Editing an antibody Fv against a Streptomyces MerR-type protein

The binder, an antibody Fv, covered a surface made of loops on an HTH merR-type domain-containing protein from Streptomyces. One part was the target's largely nonpolar N-terminal segment, and the other was a later loop bearing arginines and a tyrosine. All structures and binding outcomes described here were computed, not measured.

Target sequence: MAPNFPLMTASDAASLAGVRPGTIRNWRYLGYITPVASRTSRYPLYDIAEVLATCGRRGCTRELCAAAAAEHDLEDVLLRGMLVNAA

Starting design: VH: EVQLVESGGGLVQPGGSLRLSCAASGFTLQFSIMHWVRQAPGKGLEWIGEILFNSEITNVHEKFKDRFTISVDKAKNSAYLQMNSLRAEDTAVYYCTRTKLTRSSIDAMDVWGQGTLVTVSS VL: DIQLTQSPSSLSASVGDRVTITCRASESISLDGYNYLQWYQQKPGKAPKLLIYAASNLESGVPSRFSGSGSGTDFTLTISSLQPEDFATYYCQQSRSDYTFGQGTKLEIK

Predicted complex (target, then binder):
């Protein structure tokens, strides 16, 4: 059963990751992150877990990402992404 | 303990304006989509529009886009419906309701206010 | 907009009856196995109350006598054994493209 984590816009994801919204759009374009399909046509929505995983993989970790990971019990997701990046 | 309360309804003349408020208690609206839905006397439910509380992205139905605006005040944990150029056919009970920004229930309006009556009459 | 047509528009029934209400969409409101349809109950002078989401999922706190089914354009709400508190108006609502509601089905005591 997939966890029921909060969803967020590209703008919120960018704030979390410490990047510009255009970076989130590029991540989507390049296939690094995929919006949730259920309501994608009006405003793409992203799962916070996928945002944090992508944050770790792309090396854009910020104090906000670490705090958000702790708040939502997602530290393992962030760490796994960071380990992929270091490889 | 989750509650939404609408206010600001009343009697207004055609061409007038009115601002409705929707205050939330028992939960934060950070991960919510707020909706406005109206119901004319003896009629069915009509969706007006929505706002993502945190990002403030709005989607107002084309029918209302020119006259109605949806906004939020994060400090007050509240959403608003600004109605301009009101007409008799806008007479209705106006509800605020929310959906959660979660994968399993994003489209389900699970919390509703009690509604506030707007009457547009000469 | 996607139009939703409920059938019947009204009906009379007795306590204990099995009741079925249908909702037909003007185009498919299903995608990748997900059904963008909700059911609500509304009593006079009250706000609507969520019963069913995604066609078949029972909302927490809603009695098990309520069930939903269907896909594509055709959906049903079933009350297996009608209780006195179930006399109300029922609405379907789609969320595939904007939101629209069915015209409602008024369920009255016979």
């Amino acid at each position: 059963m997939a966890p029921n984590f909060p969803l967020m816009t590209a703008s919120d994801a960018a704030s979390l990751a410490g990047v510009r919204p255009g970076t989130i759009r590029n991540w989507r374009y390049l296939g690094y992150i995929t919006p949730v399909a259920s309501r994608t046509s009006r405003y793409p929505l992203y799962d916070i877990a996928e945002v944090l995983a992508t944050c770790g993989r792309r090396g854009c970790t910020r104090e906000l990402c670490a705090a958000a990971a702790a708040e939502h019990d997602l530290e393992d997701v962030l760490l796994r992404g960071m380990l992929v990046n270091a490889a | 303990e989750v509650q939404l309360v609408e206010s600001g309804g009343g009697l207004v003349q055609p061409g007038g304006s009115l601002r409705l408020s929707c205050a939330a208690s028992g939960f934060t609206l950070q991960f919510s989509i707020m909706h406005w839905v109206r119901q004319a006397p003896g009629k069915g439910l009509e969706w007006i529009g929505e706002i993502l509380f945190n990002s403030e992205i709005t989607n107002v139905h084309e029918k209302f886009k020119d006259r109605f605006t949806i906004s939020v005040d994060k400090a007050k944990n509240s959403a608003y419906l600004q109605m301009n150029s009101l007409r008799a056919e806008d007479t209705a009970v106006y509800y605020c309701t929310r959906t959660k920004l979660t994968r399993s229930s994003i489209d389900a309006m699970d919390v509703w206010g009690q509604g506030t009556l707007v009457t547009v009459s000469s | 907009d996607i139009q939703l047509t409920q059938s019947p528009s009204s009906l009379s029934a007795s306590v204990g009856d099995r009741v079925t209400i249908t909702c037909r969409a003007s185009e498919s409101i299903s995608l990748d196995g997900y059904n963008y349809l909700q059911w609500y109950q509304q009593k006079p002078g009250k706000a609507p109350k969520l019963l069913i989401y995604a066609a078949s999922n029972l909302e927490s706190g809603v009695p098990s006598r309520f069930s939903g089914s269907g896909s594509g354009t055709d959906f049903t709400l079933t009350i297996s054994s009608l209780q006195p508190e179930d006399f109300a108006t029922y609405y379907c609502q789609q969320s595939r493209s904007d939101y629209t509601f069915g015209q409602g089905t008024k369920l009255e005591i016979k």

Residues are numbered sequentially along each chain, not by an antibody scheme. At the start, CDR-H3 lay along target Asn4 and Leu7, CDR-H2 met target Tyr43, and heavy-chain Glu50 and Asp107 formed salt bridges with target Arg39.

The first candidate combined heavy-chain I57P and N59K with light-chain N57Q. Heavy-chain Ile57 had rested against target Tyr43 and Asn59 had grazed target Arg42, while light-chain Asn57 had no lasting contact. The complex was predicted to form about as readily as before, so the starting design remained the running best. Proline kept the tyrosine contact and the other new residues found no steady partner, which may explain the tie.

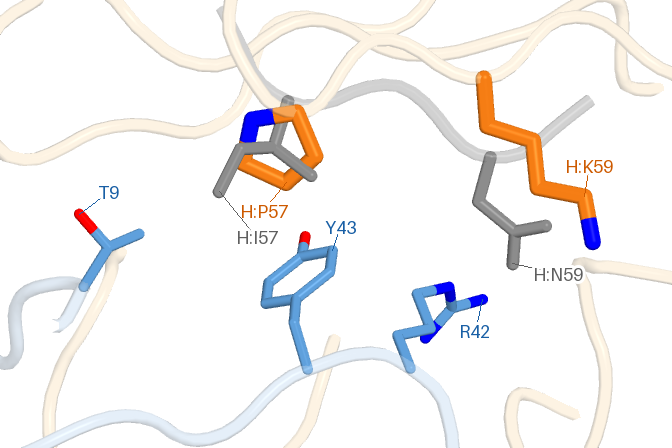
Heavy-chain I57P and N59K near target Thr9, Arg42 and Tyr43, with old side chains gray, new ones orange and target residues blue. These views use one predicted model apiece and draw its polar contacts as dashes; some don't hold up in repeat predictions, and the text doesn't count them.

Heavy-chain T102S and R103T altered CDR-H3, where both old residues had contacted target Asn4 and the arginine had also met target Val36 and paired with Asp47. Predicted binding was worse than that of the running best. No reliable pose emerged, so the lost charge pairing was only a possible cause.

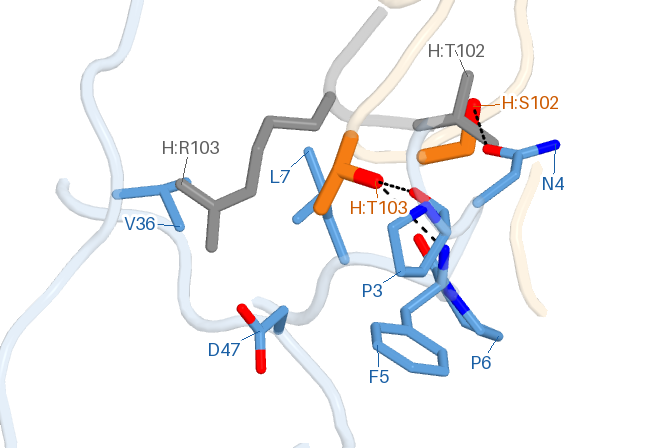
Heavy-chain T102S and R103T with target Asn4, Val36 and Asp47.

Heavy-chain L52I reshaped a CDR-H2 side chain lying against target Tyr43. Computed affinity showed no real departure from the running best, and the edit was not kept. Isoleucine touched target Thr9 and Tyr43 while heavy-chain Ile57 lost that tyrosine, suggesting that packing had merely been redistributed.

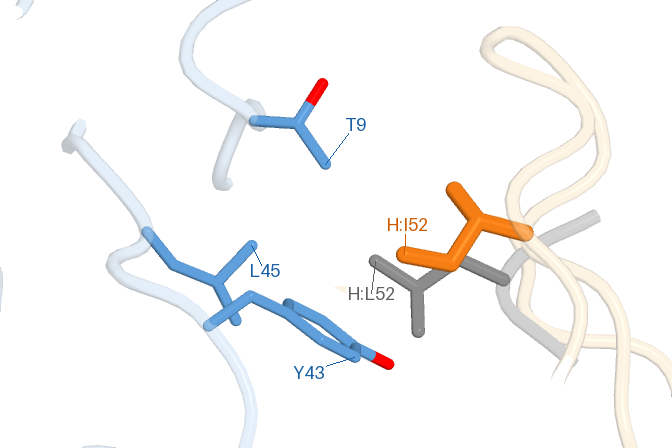
Heavy-chain L52I with target Thr9, Tyr43 and Leu45.

The next candidate carried heavy-chain N54K and L101E. Asn54 had hydrogen-bonded to target Asp12, and Leu101 had nestled against target Leu7 and Leu45, bonding backbone to backbone with the former. The edits were expected to leave the Fv binding less tightly. Its position was uncertain, but a carboxylate would plausibly be costly to bury against leucines.

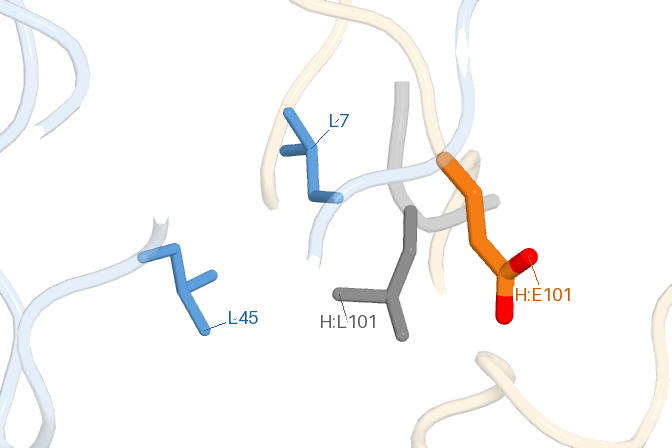
Heavy-chain L101E with target Leu7 and Leu45.

Heavy-chain I57P was then paired with heavy-chain S104H. The isoleucine had touched target Tyr43, and the CDR-H3 serine had hydrogen-bonded to target Asn4. The complex was predicted to form more readily, and this candidate became the running best. Histidine lay against target Met1, Ala2 and Asn4 and bonded to the Ala2 backbone, while proline retained Tyr43. Heavy-chain Arg103 and light-chain Tyr36 gained bonds to the backbones of target Phe5 and Ala37, respectively, although heavy-chain Asn54 lost its bond to target Asp12. Fuller engagement of the N-terminus was a likely benefit, but neither edit was tested alone.

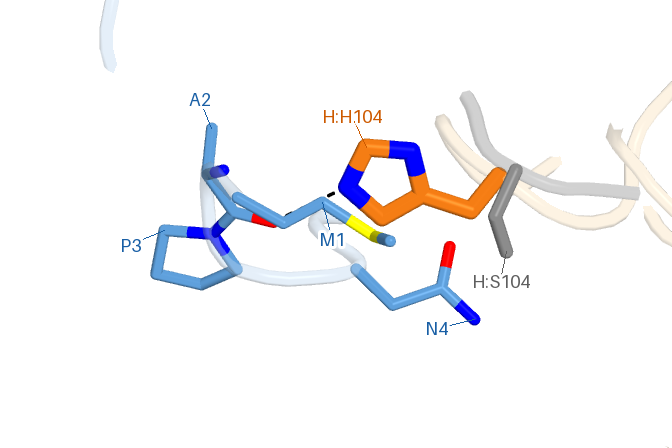
Heavy-chain S104H with target Met1, Ala2, Pro3 and Asn4.

Heavy-chain T102R and R103T swapped neighboring side chains. Both had contacted target Asn4, and Arg103 had reached target Val36 and Asp47. Modelled binding was worse than that of the running best. Arg102 met target Asn4 and Pro6, and Thr103 hydrogen-bonded along the N-terminal backbone, but the Asp47 salt bridge and Val36 contact disappeared. The new bonds apparently did not repay the losses.

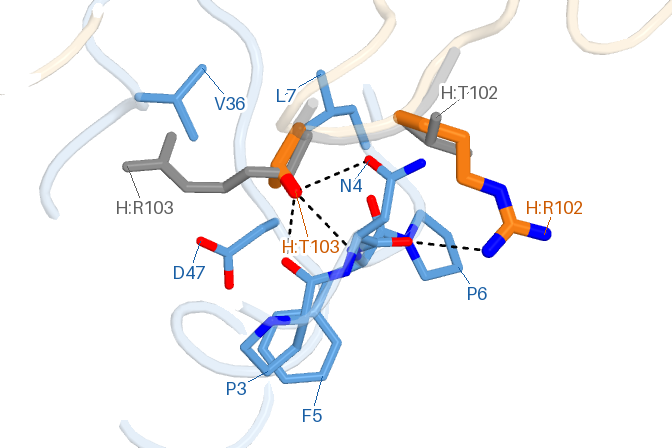
Heavy-chain T102R and R103T with target Pro3 through Leu7, Val36 and Asp47.

Heavy-chain T102L and R103F put nonpolar groups in place of the same partners of target Asn4 and Asp47. Predicted affinity declined from the running best. Leucine touched target Asn4 and Pro6, and phenylalanine touched target Phe5, Leu7 and Val36. Neither side chain could supply the old polar interactions, and heavy-chain Glu50 lost its salt bridge to target Arg39, so added packing seemed a poor exchange.

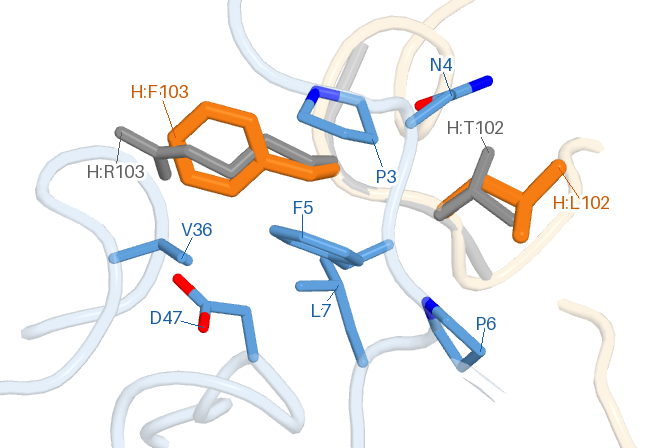
Heavy-chain T102L and R103F with target Pro3 through Leu7, Val36 and Asp47.

Another candidate joined heavy-chain E50K and L52F to light-chain D98I. Glu50 had bonded to target Arg39 and Tyr43, Leu52 had leaned on that tyrosine, and Asp98 had brushed target Arg39 and Arg42. The Fv was expected to bind far less tightly, and it could not be placed with confidence. Removing acids and adding a lysine beside arginines probably created repulsion, though the bulkier phenylalanine may have contributed.

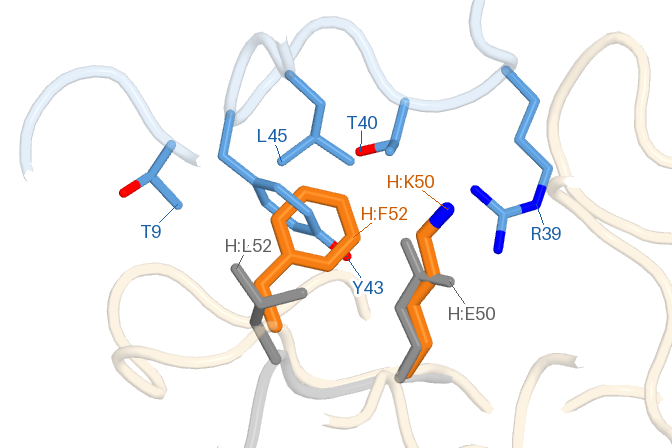
Heavy-chain E50K and L52F, laid onto the earlier design's pose, with target Thr9, Arg39 and Tyr43.

Heavy-chain L101T and T102K came with light-chain Y36M. Leu101 had contacted target Leu7 and Leu45, Thr102 had bonded to target Asn4, and Tyr36 to the backbone of target Ala37. The complex was predicted to form about as readily, and the running best stood. Thr101 kept the backbone bond to Leu7 without the packing, lysine lay against Asn4, and methionine covered target Ala37 and Ser38. Gains and losses may have cancelled.

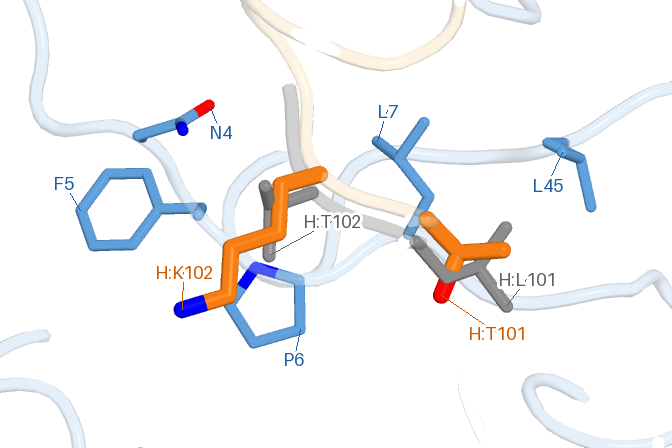
Heavy-chain L101T and T102K with target Asn4, Leu7 and Leu45.

Light-chain Y36T alone shortened the CDR-L1 residue bonded to target Ala37. Computed binding was on par with that of the running best, which was retained. Threonine only skimmed target Ser38, while the backbone of light-chain Ser95 gained a bond to target Arg42. The tyrosine therefore appeared dispensable.

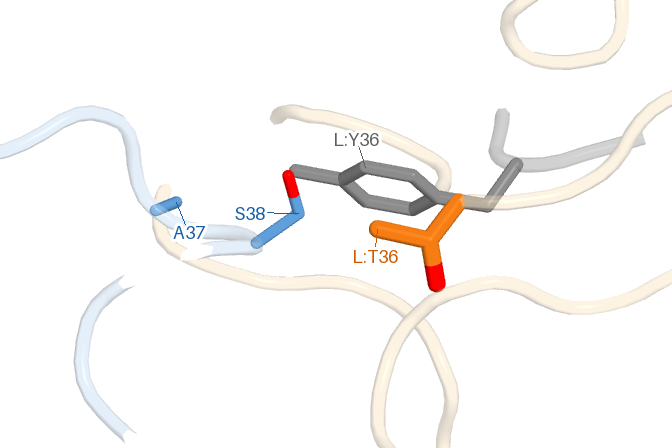
Light-chain Y36T with target Ala37 and Ser38.

Heavy-chain L101I and T102S with light-chain Y36W again changed the partners of target Leu7, Leu45, Asn4 and Ala37. Predicted affinity fell far below the running best. There was no dependable structure to explain why such chemically conservative edits cost so much.

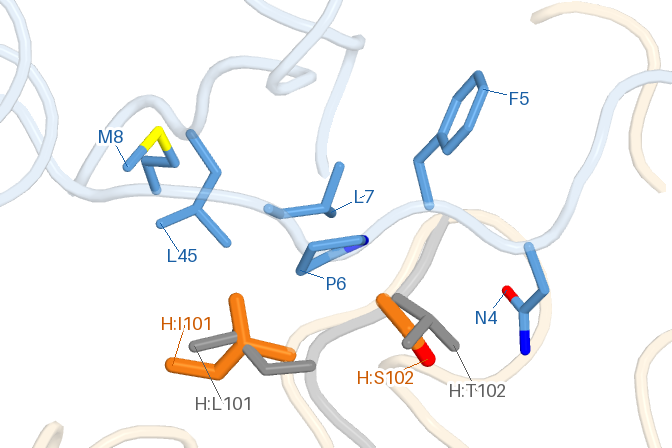
Heavy-chain L101I and T102S with target Asn4 through Met8 and Leu45.

Heavy-chain L101N and S105N replaced the leucine against target Leu7 and Leu45 and a serine bonded to target Asn4. The edits were expected to leave the Fv binding far less tightly. The pose was unresolved, but an amide may have suited the nonpolar patch poorly, or the larger residue at heavy-chain position 105 may have crowded the loop.

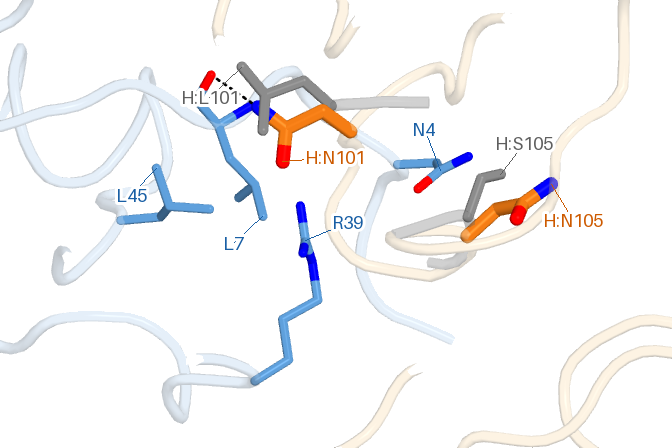
Heavy-chain L101N and S105N with target Asn4, Leu7, Arg39 and Leu45.

Heavy-chain L101T and T102L were combined with light-chain R96F. The heavy-chain pair had contacted target Leu7, Leu45 and Asn4, and the CDR-L3 arginine had grazed target Arg39. The complex was predicted to form far less readily, and no trustworthy contacts were available to say why. L101T had appeared in a tolerated combination, so its effect may have depended on the accompanying edits.

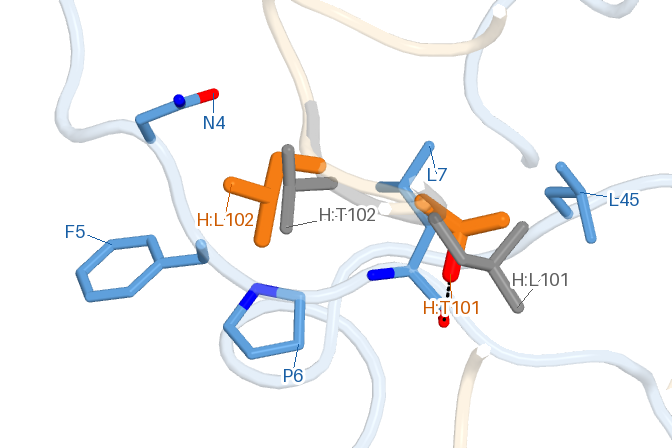
Heavy-chain L101T and T102L with target Asn4 through Leu7 and Leu45.

Heavy-chain S105G removed a CDR-H3 side chain that had hydrogen-bonded to target Asn4. Predicted binding was better than that of the running best, and the edit was carried forward. Glycine scarcely reached Asn4, but heavy-chain Ile106 gained contact with target Arg39, and light-chain Tyr34 with target Met1. Heavy-chain Asp107 lost its salt bridge, heavy-chain Leu52 its packing and light-chain Tyr36 its hydrogen bond. These exchanges did not clearly explain the gain; glycine perhaps let the loop settle more comfortably.

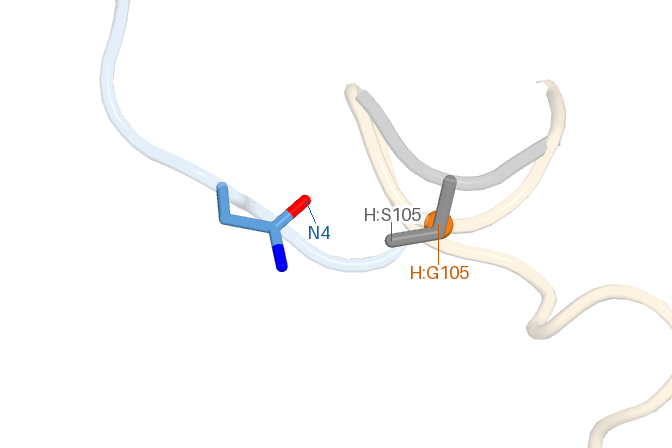
Heavy-chain S105G with target Asn4.

The next candidate carried heavy-chain N59K with light-chain Y34I and N57Q. Asn59 had brushed target Arg42 and Tyr43, while Tyr34 had rested on target Met1 and Asn57 had just reached it. Computed affinity improved, making this the running best. Gln57 now lay against Met1, Ile34 had no persistent contact, and Lys59 skimmed target Ser41 and Tyr43. Glutamine's extra length may have helped, but N57Q and N59K had been part of an earlier tie, and no single edit could be credited.

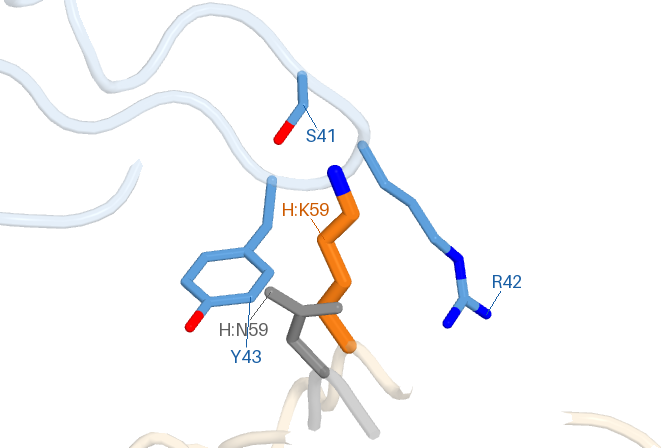
Heavy-chain N59K with target Ser41, Arg42 and Tyr43.

Heavy-chain P57I and H104S restored starting residues alongside heavy-chain R103T. Pro57 had touched target Tyr43, His104 had covered target Met1, Ala2 and Asn4, and Arg103 had contacted target Asn4, Phe5, Leu7 and Val36. The Fv was expected to bind far less tightly. No convincing pose was found, but the shorter CDR-H3 side chains plausibly surrendered much of the hold on the N-terminus.

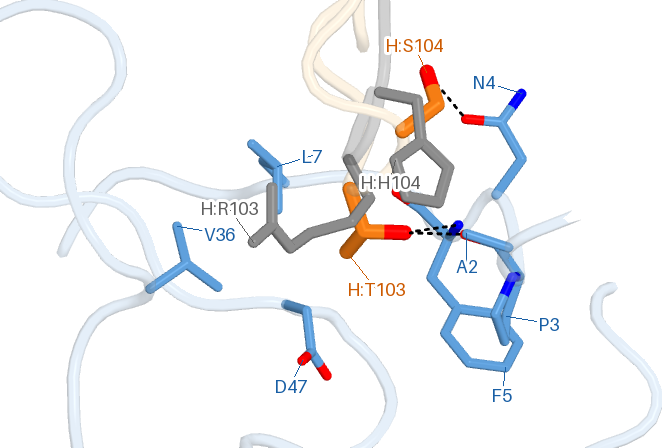
Heavy-chain R103T and H104S with target Ala2, Asn4, Phe5, Leu7 and Val36.

Heavy-chain E50I and R103K changed the glutamate bonded to target Arg39 and Tyr43 and the arginine spanning target Asn4, Leu7 and Val36. The complex was predicted to form far less readily, and its geometry was uncertain. Isoleucine could not pair with Arg39, a likely cost, although lysine may also have been an inadequate substitute for arginine.

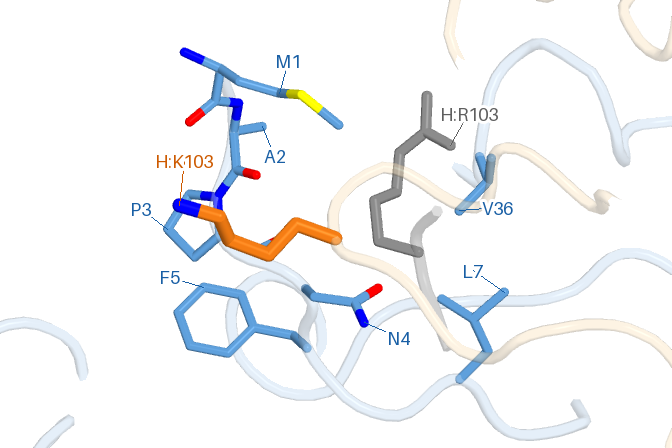
Heavy-chain R103K, laid onto the earlier design's pose, with target Asn4, Phe5, Leu7 and Val36.

The best design overall carried heavy-chain I57P, N59K, S104H and S105G with light-chain Y34I and N57Q. It was predicted to bind far better than the start, with moderate confidence in the modelled interface.

Final design: VH: EVQLVESGGGLVQPGGSLRLSCAASGFTLQFSIMHWVRQAPGKGLEWIGEILFNSEPTKVHEKFKDRFTISVDKAKNSAYLQMNSLRAEDTAVYYCTRTKLTRHGIDAMDVWGQGTLVTVSS VL: DIQLTQSPSSLSASVGDRVTITCRASESISLDGINYLQWYQQKPGKAPKLLIYAASQLESGVPSRFSGSGSGTDFTLTISSLQPEDFATYYCQQSRSDYTFGQGTKLEIK

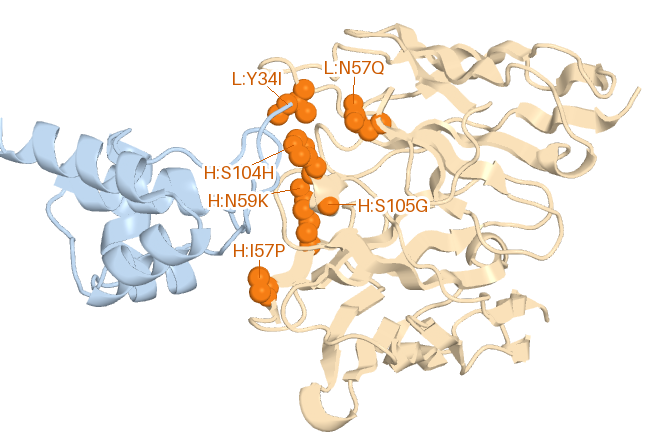
The whole final complex, with the target pale blue, the binder pale orange and side chains that differ from the start as orange spheres.

The predictions favored a CDR-H3 that followed the target's N-terminal segment and bonded to its backbone. On the heavy chain, this meant nonpolar Leu101 against target Leu7, a Thr102 hydroxyl for target Asn4, a long Arg103 reaching target Val36, His104 over target Met1 and Ala2, and a small, flexible Gly105. At the other target loop, they favored acidic heavy-chain Glu50 facing Arg39 and a compact nonpolar residue, such as heavy-chain Pro57, against Tyr43. Light-chain position 36 tolerated smaller side chains. The changes to avoid, all inferred from combined edits, were on the heavy chain: removing the acid at position 50, replacing Arg103, and putting an acid or amide at position 101.